Side-chain swaps in a nanobody against 5-formyltetrahydrofolate cyclo-ligase

The target was 5-formyltetrahydrofolate cyclo-ligase from Bacillaceae, possibly one domain of it: MVTKRDIRDEVSGKLESMSDEEWRGWSKEIAKHLISSSLWKRAEVLALTISRGKEVDTYFLIETAWKQGKKVVVPRTNFKNREMAFYELTSFDQLEDGPYNLKEPNLRRCSAIDPKKIELVIVPGLAFDKNGSRLGFGGGFYDRFLPQTKAQRIALAFPCQIVPLVPTEPHDCLIDHIINPDGFLS

The starting binder was a nanobody (VHH): EVQLVESGGGVVQPGRSLRLSCAASGFTISKRSMHWVRQAPGKGLEWIGNIQVDGSTDYNPSLKSLVTISRDDSTNTLYLQMNSLRAEDTAIYYCARFYASMLPFLEDLRNDGSWGKGTLVTVSS

The predicted pose of the binder on its target:
């Protein structure tokens, strides 16, 4: 039986072994599919993460959203109570260094947003399956946040992040759409 | 089987330097992000820093000037160099393998990542 730990170990290794050229090329293809989609075109308020390391690059997506006049909101986490809030970002210079090398919105420069106004959420994860199950990085932050919004839930995934089956728990939230370099999977 | 074995701990006088080693087996350390983490008596886990696949390093800002992480690919060994040791650096020091995006969830990773047993460093006169 394949466990969450087994999936984490395998996928993490594959992500870390990805070349910068592959990372850049695949991130670009994923972005093209998302930006050209009706989901992206209709959405005026988008929640995205600030990508790190070998995560699918979100910087180009954020810049594109700004050029198209869309509102971009990004998370700030409270690890004490395991909650997230989202704040409007209008420039990358509004980010500050947070714990664990996170880039987070500066609360003196950014305004919080009502989660009900978010129309599209890019949901981070380590691995996904075709049923929309997600294996997160830990902490369950998105599983607690996603019920607060009616936004469409989109996962961006490299090929190695798509697995046959993600073991699920009763309160795990499902992803509506998964995009890989070849396009939408569902 | 993945194993991480730390060594080099012990009692050291304040102001001295110490180098810790972590021997890895069952995988190639240069193909994974490798971390040093410590736990002082009565405290939670504190991330020290990492070395990434490309050899670049990141450090906890509070420790950045005091520590250096390196690895020797030929011996599959991770190192932590600590300088100007203080009583507050007394801790159990662990090496760990986990994906960098999981770092914010360090306390949860103790059961999901690969960790060594730790080596005790006591800074005492």
């Amino acid at each position: 039986m394949v466990t969450k730990r087994d999936i984490r170990d395998e996928v993490s290794g594959k992500l870390e072994s990805m070349s910068d050229e592959e990372w850049r090329g695949w991130s670009k293809e994923i972005a093209k599919h998302l930006i050209s989609s009706s989901l992206w075109k209709r959405a005026e308020v988008l929640a995205l993460t600030i990508s790190r390391g070998k995560e699918v690059d979100t910087y180009f997506l954020i810049e594109t959203a700004w050029k198209q006049g869309k509102k971009v909101v990004v998370p700030r986490t409270n690890f004490k109570n395991r909650e997230m809030a989202f704040y409007e970002l209008t420039s990358f210079d509004q980010l500050e260094d947070g714990p664990y090398n996170l880039k987070e919105p500066n609360l003196r420069r950014c305004s919080a947003i009502d989660p009900k106004k978010i129309e599209l959420v890019i949901v981070p994860g380590l691995a996904f399956d075709k049923n929309g199950s997600r294996l997160g990085f830990g902490g369950g932050f998105y599983d607690r946040f996603l019920p607060q919004t009616k936004a469409q839930r989109i996962a961006l995934a490299f090929p190695c992040q798509i697995v046959p089956l993600v073991p699920t728990e009763p309160h795990d939230c499902l992803i509506d759409h998964i995009i890989n370099p070849d396009g939408f999977l569902s | 089987e993945v194993q991480l074995v730390e060594s080099g701990g012990g009692v050291v006088q304040p102001g001295r330097s110490l180098r810790l080693s972590c021997a890895a087996s069952g995988f190639t350390i240069s193909k994974r992000s490798m971390h040093w983490v410590r736990q002082a008596p009565g405290k939670g886990l504190e991330w020290i820093g990492n070395i990434q696949v490309d050899g670049s390093t990141d450090y906890n800002p509070s420790l950045k000037s005091l520590v250096t992480i390196s690895r020797d690919d030929s011996t599959n060994t991770l190192y932590l160099q600590m300088n100007s040791l203080r009583a507050e650096d007394t801790a159990i020091y662990y090496c760990a393998r986990f994906y960098a995006s999981m770092l914010p969830f360090l306390e949860d990773l103790r059961n999901d990542g690969s960790w060594g047993k730790g080596t005790l460093v006591t800074v005492s006169s």

The site included a helical stretch of the target carrying Arg5, Arg8, Asp9, Ser12 and Glu16, a charged loop with Arg52, Lys54 and Glu55, and nonpolar surface supplied by Phe79, Tyr100, Leu102, Leu126, Phe137 and Phe141. The nanobody met it mainly through CDR3, its third binding loop, with CDR1 beside the target's Glu16. Residues are numbered sequentially along each chain, without an antibody scheme.

Nothing here was measured: the structures and all effects on binding were a prediction model's guesses, presumably reasonable ones. Each mutant was made from and compared with the parent sequence, meaning the best design up to that point.

1. Y99F, in CDR3, was predicted to be advantageous. The binder's Tyr99 had rested against the target's Ser12, Leu15, Glu16 and Phe137. Phenylalanine kept the last three and exchanged Ser12 for Lys54, while the binder's Ser101 gained packing against the target's Glu55. The hydroxyl was apparently unnecessary, and removing it may have let the ring settle better. The swap entered the parent sequence.

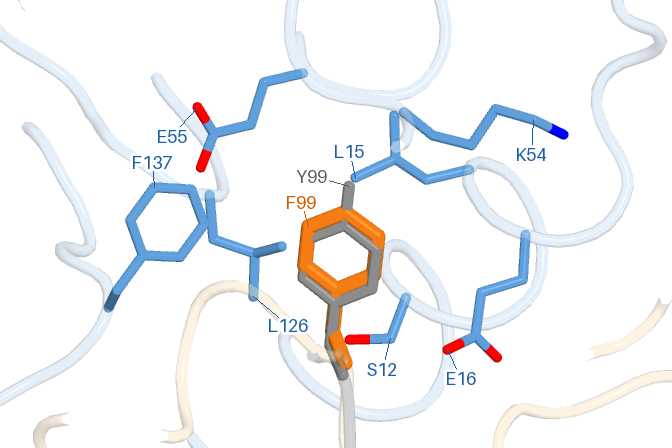
The Y99F swap, with the old side chain in gray, the new one in orange and target residues, including Ser12, Leu15, Glu16, Lys54 and Phe137, in blue. These views use one predicted model apiece and draw its polar contacts as dashes; the text counts only contacts that most of the models share.

2. In CDR1, the prediction for S33N was advantageous. Serine and asparagine both made a backbone hydrogen bond to the target's Glu16, but asparagine also lay against that residue. The larger side chain probably added contact surface while staying polar enough to sit beside a charge. The parent sequence now carried Y99F/S33N.

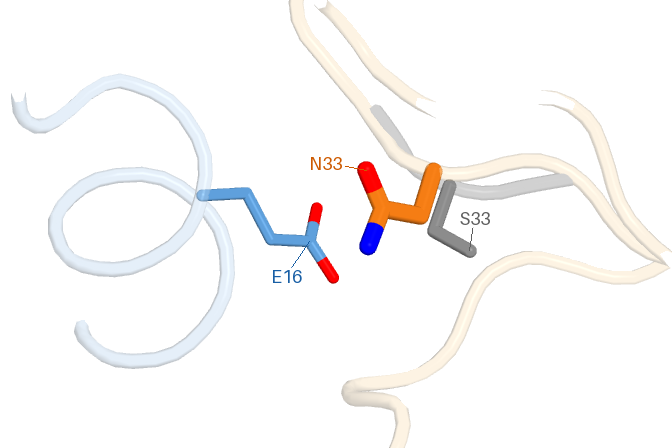
The S33N swap beside the target's Glu16.

3. F99N was predicted to be damaging. Asparagine touched the target's Ser12 and formed a hydrogen bond with it, and the backbone of the binder's Gly113 gained a bond to the target's Arg5. However, the ring's contacts with the target's Leu15, Glu16, Lys54 and Phe137 were gone. Broad aromatic packing seemed worth more than the new polar bonds, and Phe99 stayed.

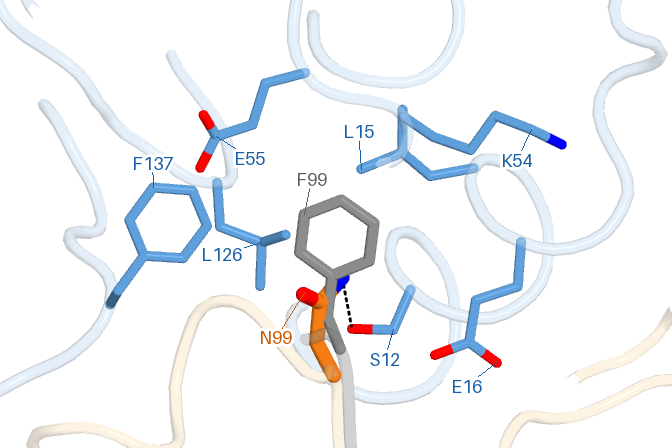
The F99N swap among target residues including Ser12, Leu15, Glu16, Lys54 and Phe137.

4. The CDR1 swap R32Y came out as severely damaging in the prediction. Arg32 had lain against the target's Gly13 and Glu16, forming a salt bridge with the latter. Tyrosine kept only the Gly13 contact. The binder's Asn33 gained a hydrogen bond to that same glutamate, but this apparently could not replace a pair of opposite charges. The swap was dropped.

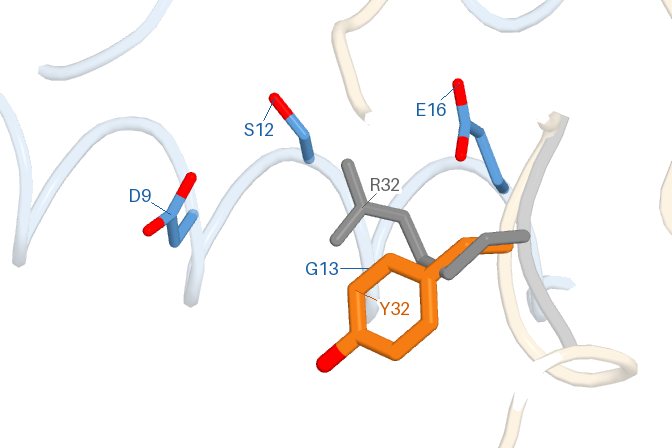
The R32Y swap with the target's Asp9, Ser12, Gly13 and Glu16.

5. Y59F, in CDR2, was predicted to be tolerated, with essentially no change. Either ring only grazed the target's Asn101, so the hydroxyl probably contributed little to the interface. With no gain, the parent sequence kept its tyrosine.

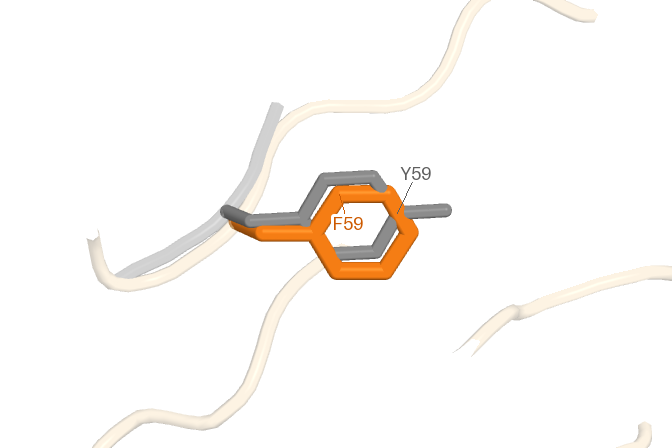
The Y59F swap, with no target residue near enough to be drawn.

6. For P104A, in CDR3, the predicted effect was severely damaging. Proline had nestled against the target's Phe79, Tyr100 and Leu102. The mutant could not be placed reliably on the target, so its contacts offered no explanation. Proline both presents a nonpolar ring and restricts the backbone, and losing either property might have mattered. Pro104 was retained.

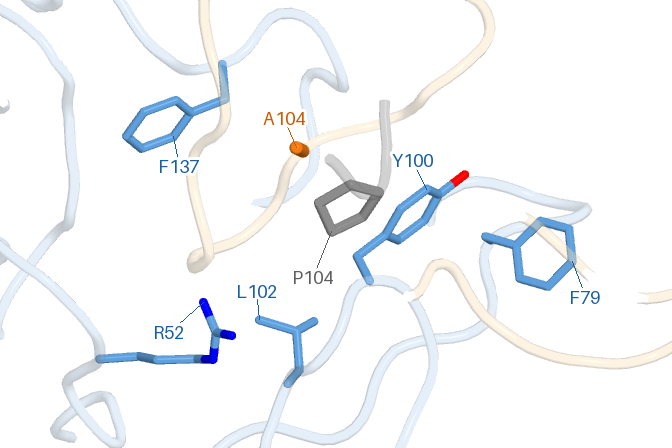
The P104A swap with target residues including Phe79, Tyr100 and Leu102.

7. D112Y was predicted to be highly damaging and was discarded. The binder's Asp112 had formed a salt bridge with the target's Arg8, whereas tyrosine merely leaned against it. An aromatic ring can pair well with arginine, but here the negative charge appeared to matter much more.

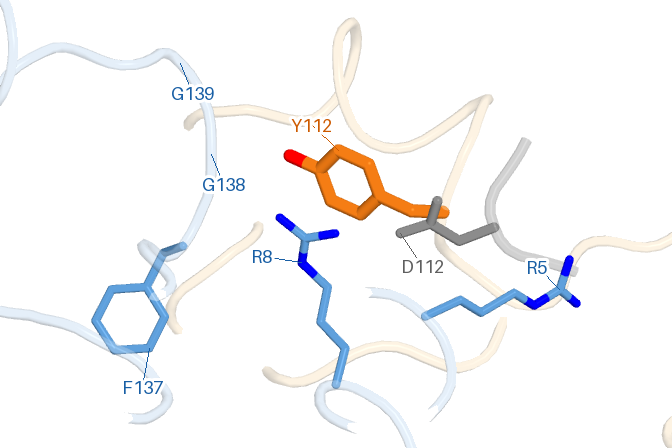
The D112Y swap near target residues including Arg5, Arg8 and Phe137.

8. With F105L, the computed outcome was damaging. Phe105 had spread across the target's Phe79, Phe137, Gly138, Gly139 and Phe141, while leucine reached only Phe79 and Arg82. Contacts shifted elsewhere too: the binder's Trp47 met the target's Tyr100, but the binder's Ser101 lost its hydrogen bond to the target's Glu55. A flat ring probably suited this surface of aromatics and glycine backbone better than a branched chain, and Phe105 remained.

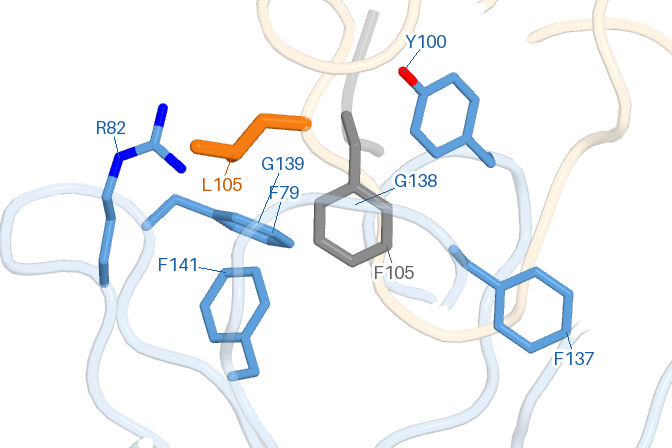
The F105L swap with target residues including Phe79, Arg82, Phe137 and Phe141.

9. S101M was predicted to be strongly damaging. Serine had touched the target's Glu55 and Phe137 and made a hydrogen bond to the glutamate. Methionine still touched both and added packing and a backbone hydrogen bond to the target's Arg52, but the Glu55 bond disappeared, and the binder's Phe99 lost the target's Lys54. Extra contact seemed a poor trade for a small, well-placed hydroxyl, so serine stayed.

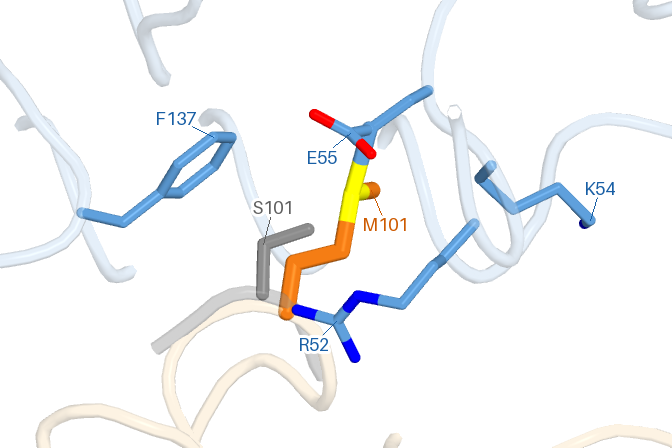
The S101M swap with the target's Arg52, Lys54, Glu55 and Phe137.

10. N111Q was tolerated, leaving the prediction about level. The binder's Asn111 had made a backbone hydrogen bond to the target's Arg5, which glutamine scarcely reached. That bond presumably counted for little, and the swap was not carried forward.

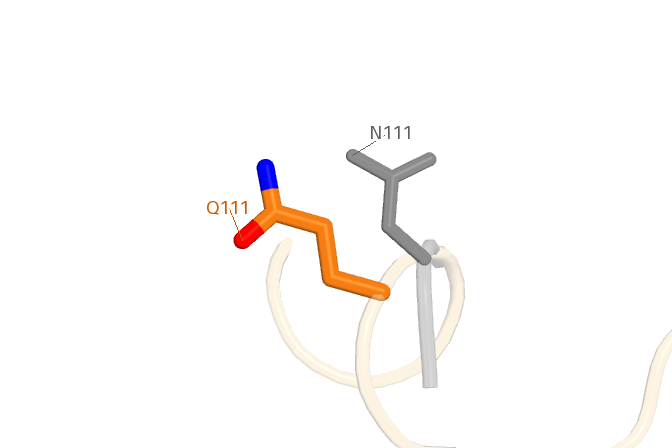
The N111Q swap, with no target residue close enough to appear.

11. P104F was predicted to be damaging. Phenylalanine kept proline's contacts with the target's Tyr100 and Leu102 but lost Phe79. The binder's Trp47 and Leu106 picked up the target's Tyr100, while the binder's Met102 parted from the target's Arg8 and Leu126. The larger ring may have shifted how the loop sat. It cost less than alanine had, suggesting that nonpolar bulk could partly stand in for proline, which again stayed.

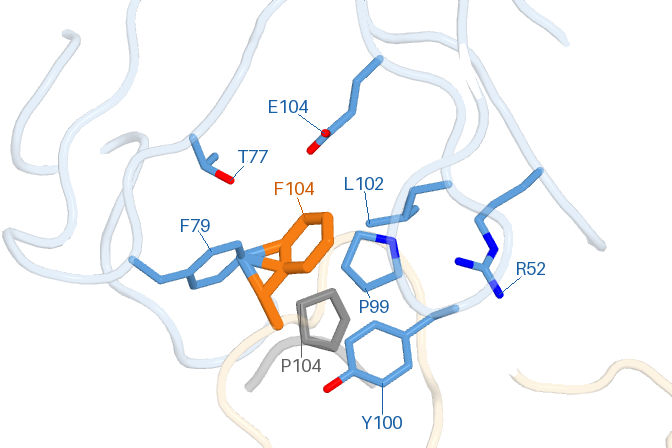
The P104F swap among target residues including Phe79, Tyr100 and Leu102.

12. At the end of CDR3, S114P was predicted to be tolerated, with no appreciable difference. Serine's hydrogen bond to the target's Asp9 gave way to glancing contacts with Arg5 and Asp9. The bond appeared dispensable, perhaps because water could replace it. The parent sequence was left as it was.

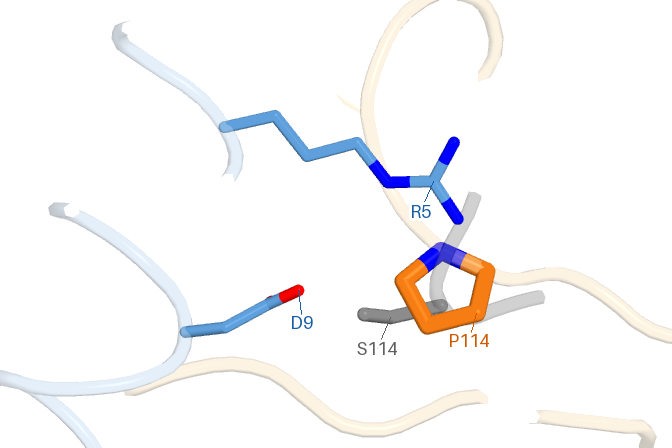
The S114P swap beside the target's Arg5 and Asp9.

13. The L103Y mutant gave a damaging prediction and was set aside. Leucine had rested on the target's Tyr100, whereas the new tyrosine lay on Phe137. The binder's Met102 also moved, from the target's Arg8 and Leu126 to its Thr49 and Pro124, and the binder's Phe99 lost the target's Lys54. The bigger side chain seemed to fit only by displacing its neighbors.

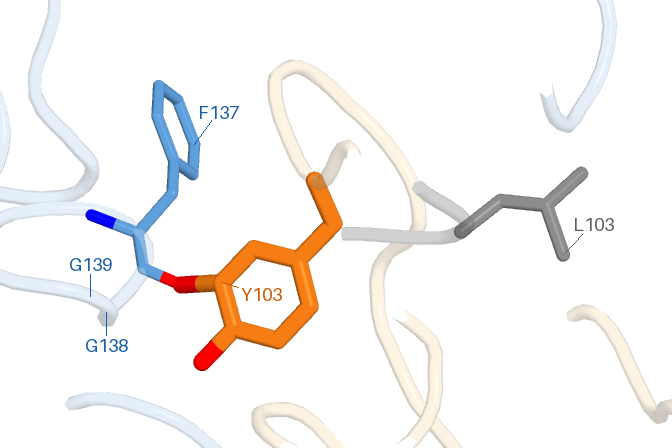
The L103Y swap, with the old binder laid onto the new pose, near the target's Phe137, Gly138 and Gly139.

14. R32G was predicted to be severely damaging. Glycine lost the packing on the target's Gly13 and the salt bridge to Glu16, which it hardly brushed. The bridge between the binder's Arg97 and the target's Asp9 also went. Both a large neutral residue and a tiny one had now fared badly here, pointing to arginine's charge and reach as the likely assets. Arg32 was kept.

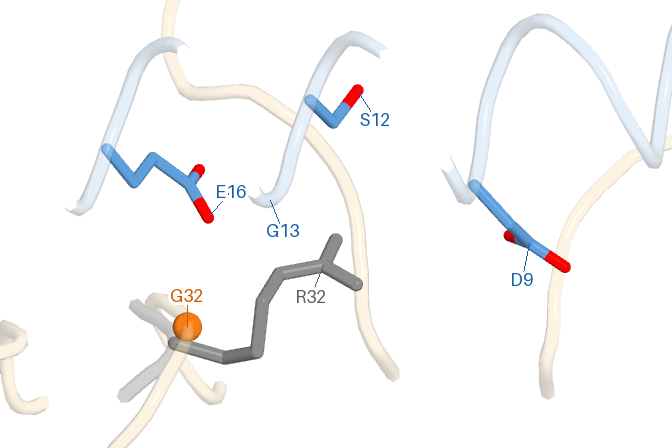
The R32G swap with the target's Asp9, Ser12, Gly13 and Glu16.

15. M102V, in CDR3, was computed to be highly damaging and was not adopted. Methionine had spanned the target's Arg8, Leu126 and Phe137, but valine reached only Phe137. Among other shifts, the binder's Asp108 lost its hydrogen bond to the backbone of the target's Gly139. Valine was probably too short for this space, and new hydrogen bonds to the target's Arg5 and Asp9 did not appear to compensate.

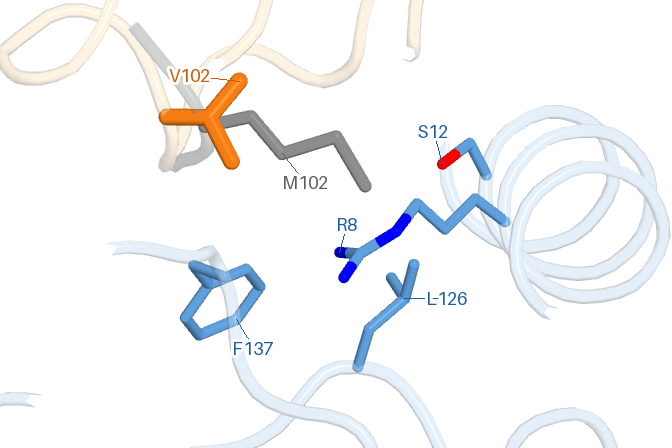
The M102V swap with the target's Arg8, Ser12, Leu126 and Phe137.

The best design overall was Y99F/S33N, predicted to be far better than the start, with a moderately confident interface: EVQLVESGGGVVQPGRSLRLSCAASGFTISKRNMHWVRQAPGKGLEWIGNIQVDGSTDYNPSLKSLVTISRDDSTNTLYLQMNSLRAEDTAIYYCARFFASMLPFLEDLRNDGSWGKGTLVTVSS

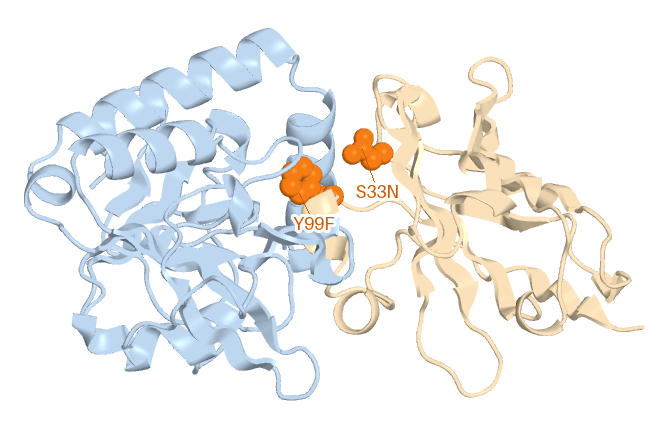
The whole final complex, with the target in pale blue, the binder in pale orange and the side chains changed by Y99F/S33N as orange spheres.

So what did this target want from a binder? The predictions favored a closely fitted nonpolar CDR3: phenylalanine at 99 against the target's Leu15 and Phe137, a long methionine at 102 reaching its Leu126, leucine at 103 and proline at 104 against its Tyr100, and phenylalanine at 105 across its aromatics and glycines. Around that core, they favored the binder's Arg32 and Asp112 opposite the target's Glu16 and Arg8, along with asparagine at 33 beside that Glu16 and a small hydroxyl at 101 for the target's Glu55. Binder positions 59, 111 and 114 each accepted the one swap tried, without benefit. What the predictions advised against was neutralizing those salt bridges, shrinking the side chains at 99, 102, 104 or 105, and adding bulk at 101, 103 or 104.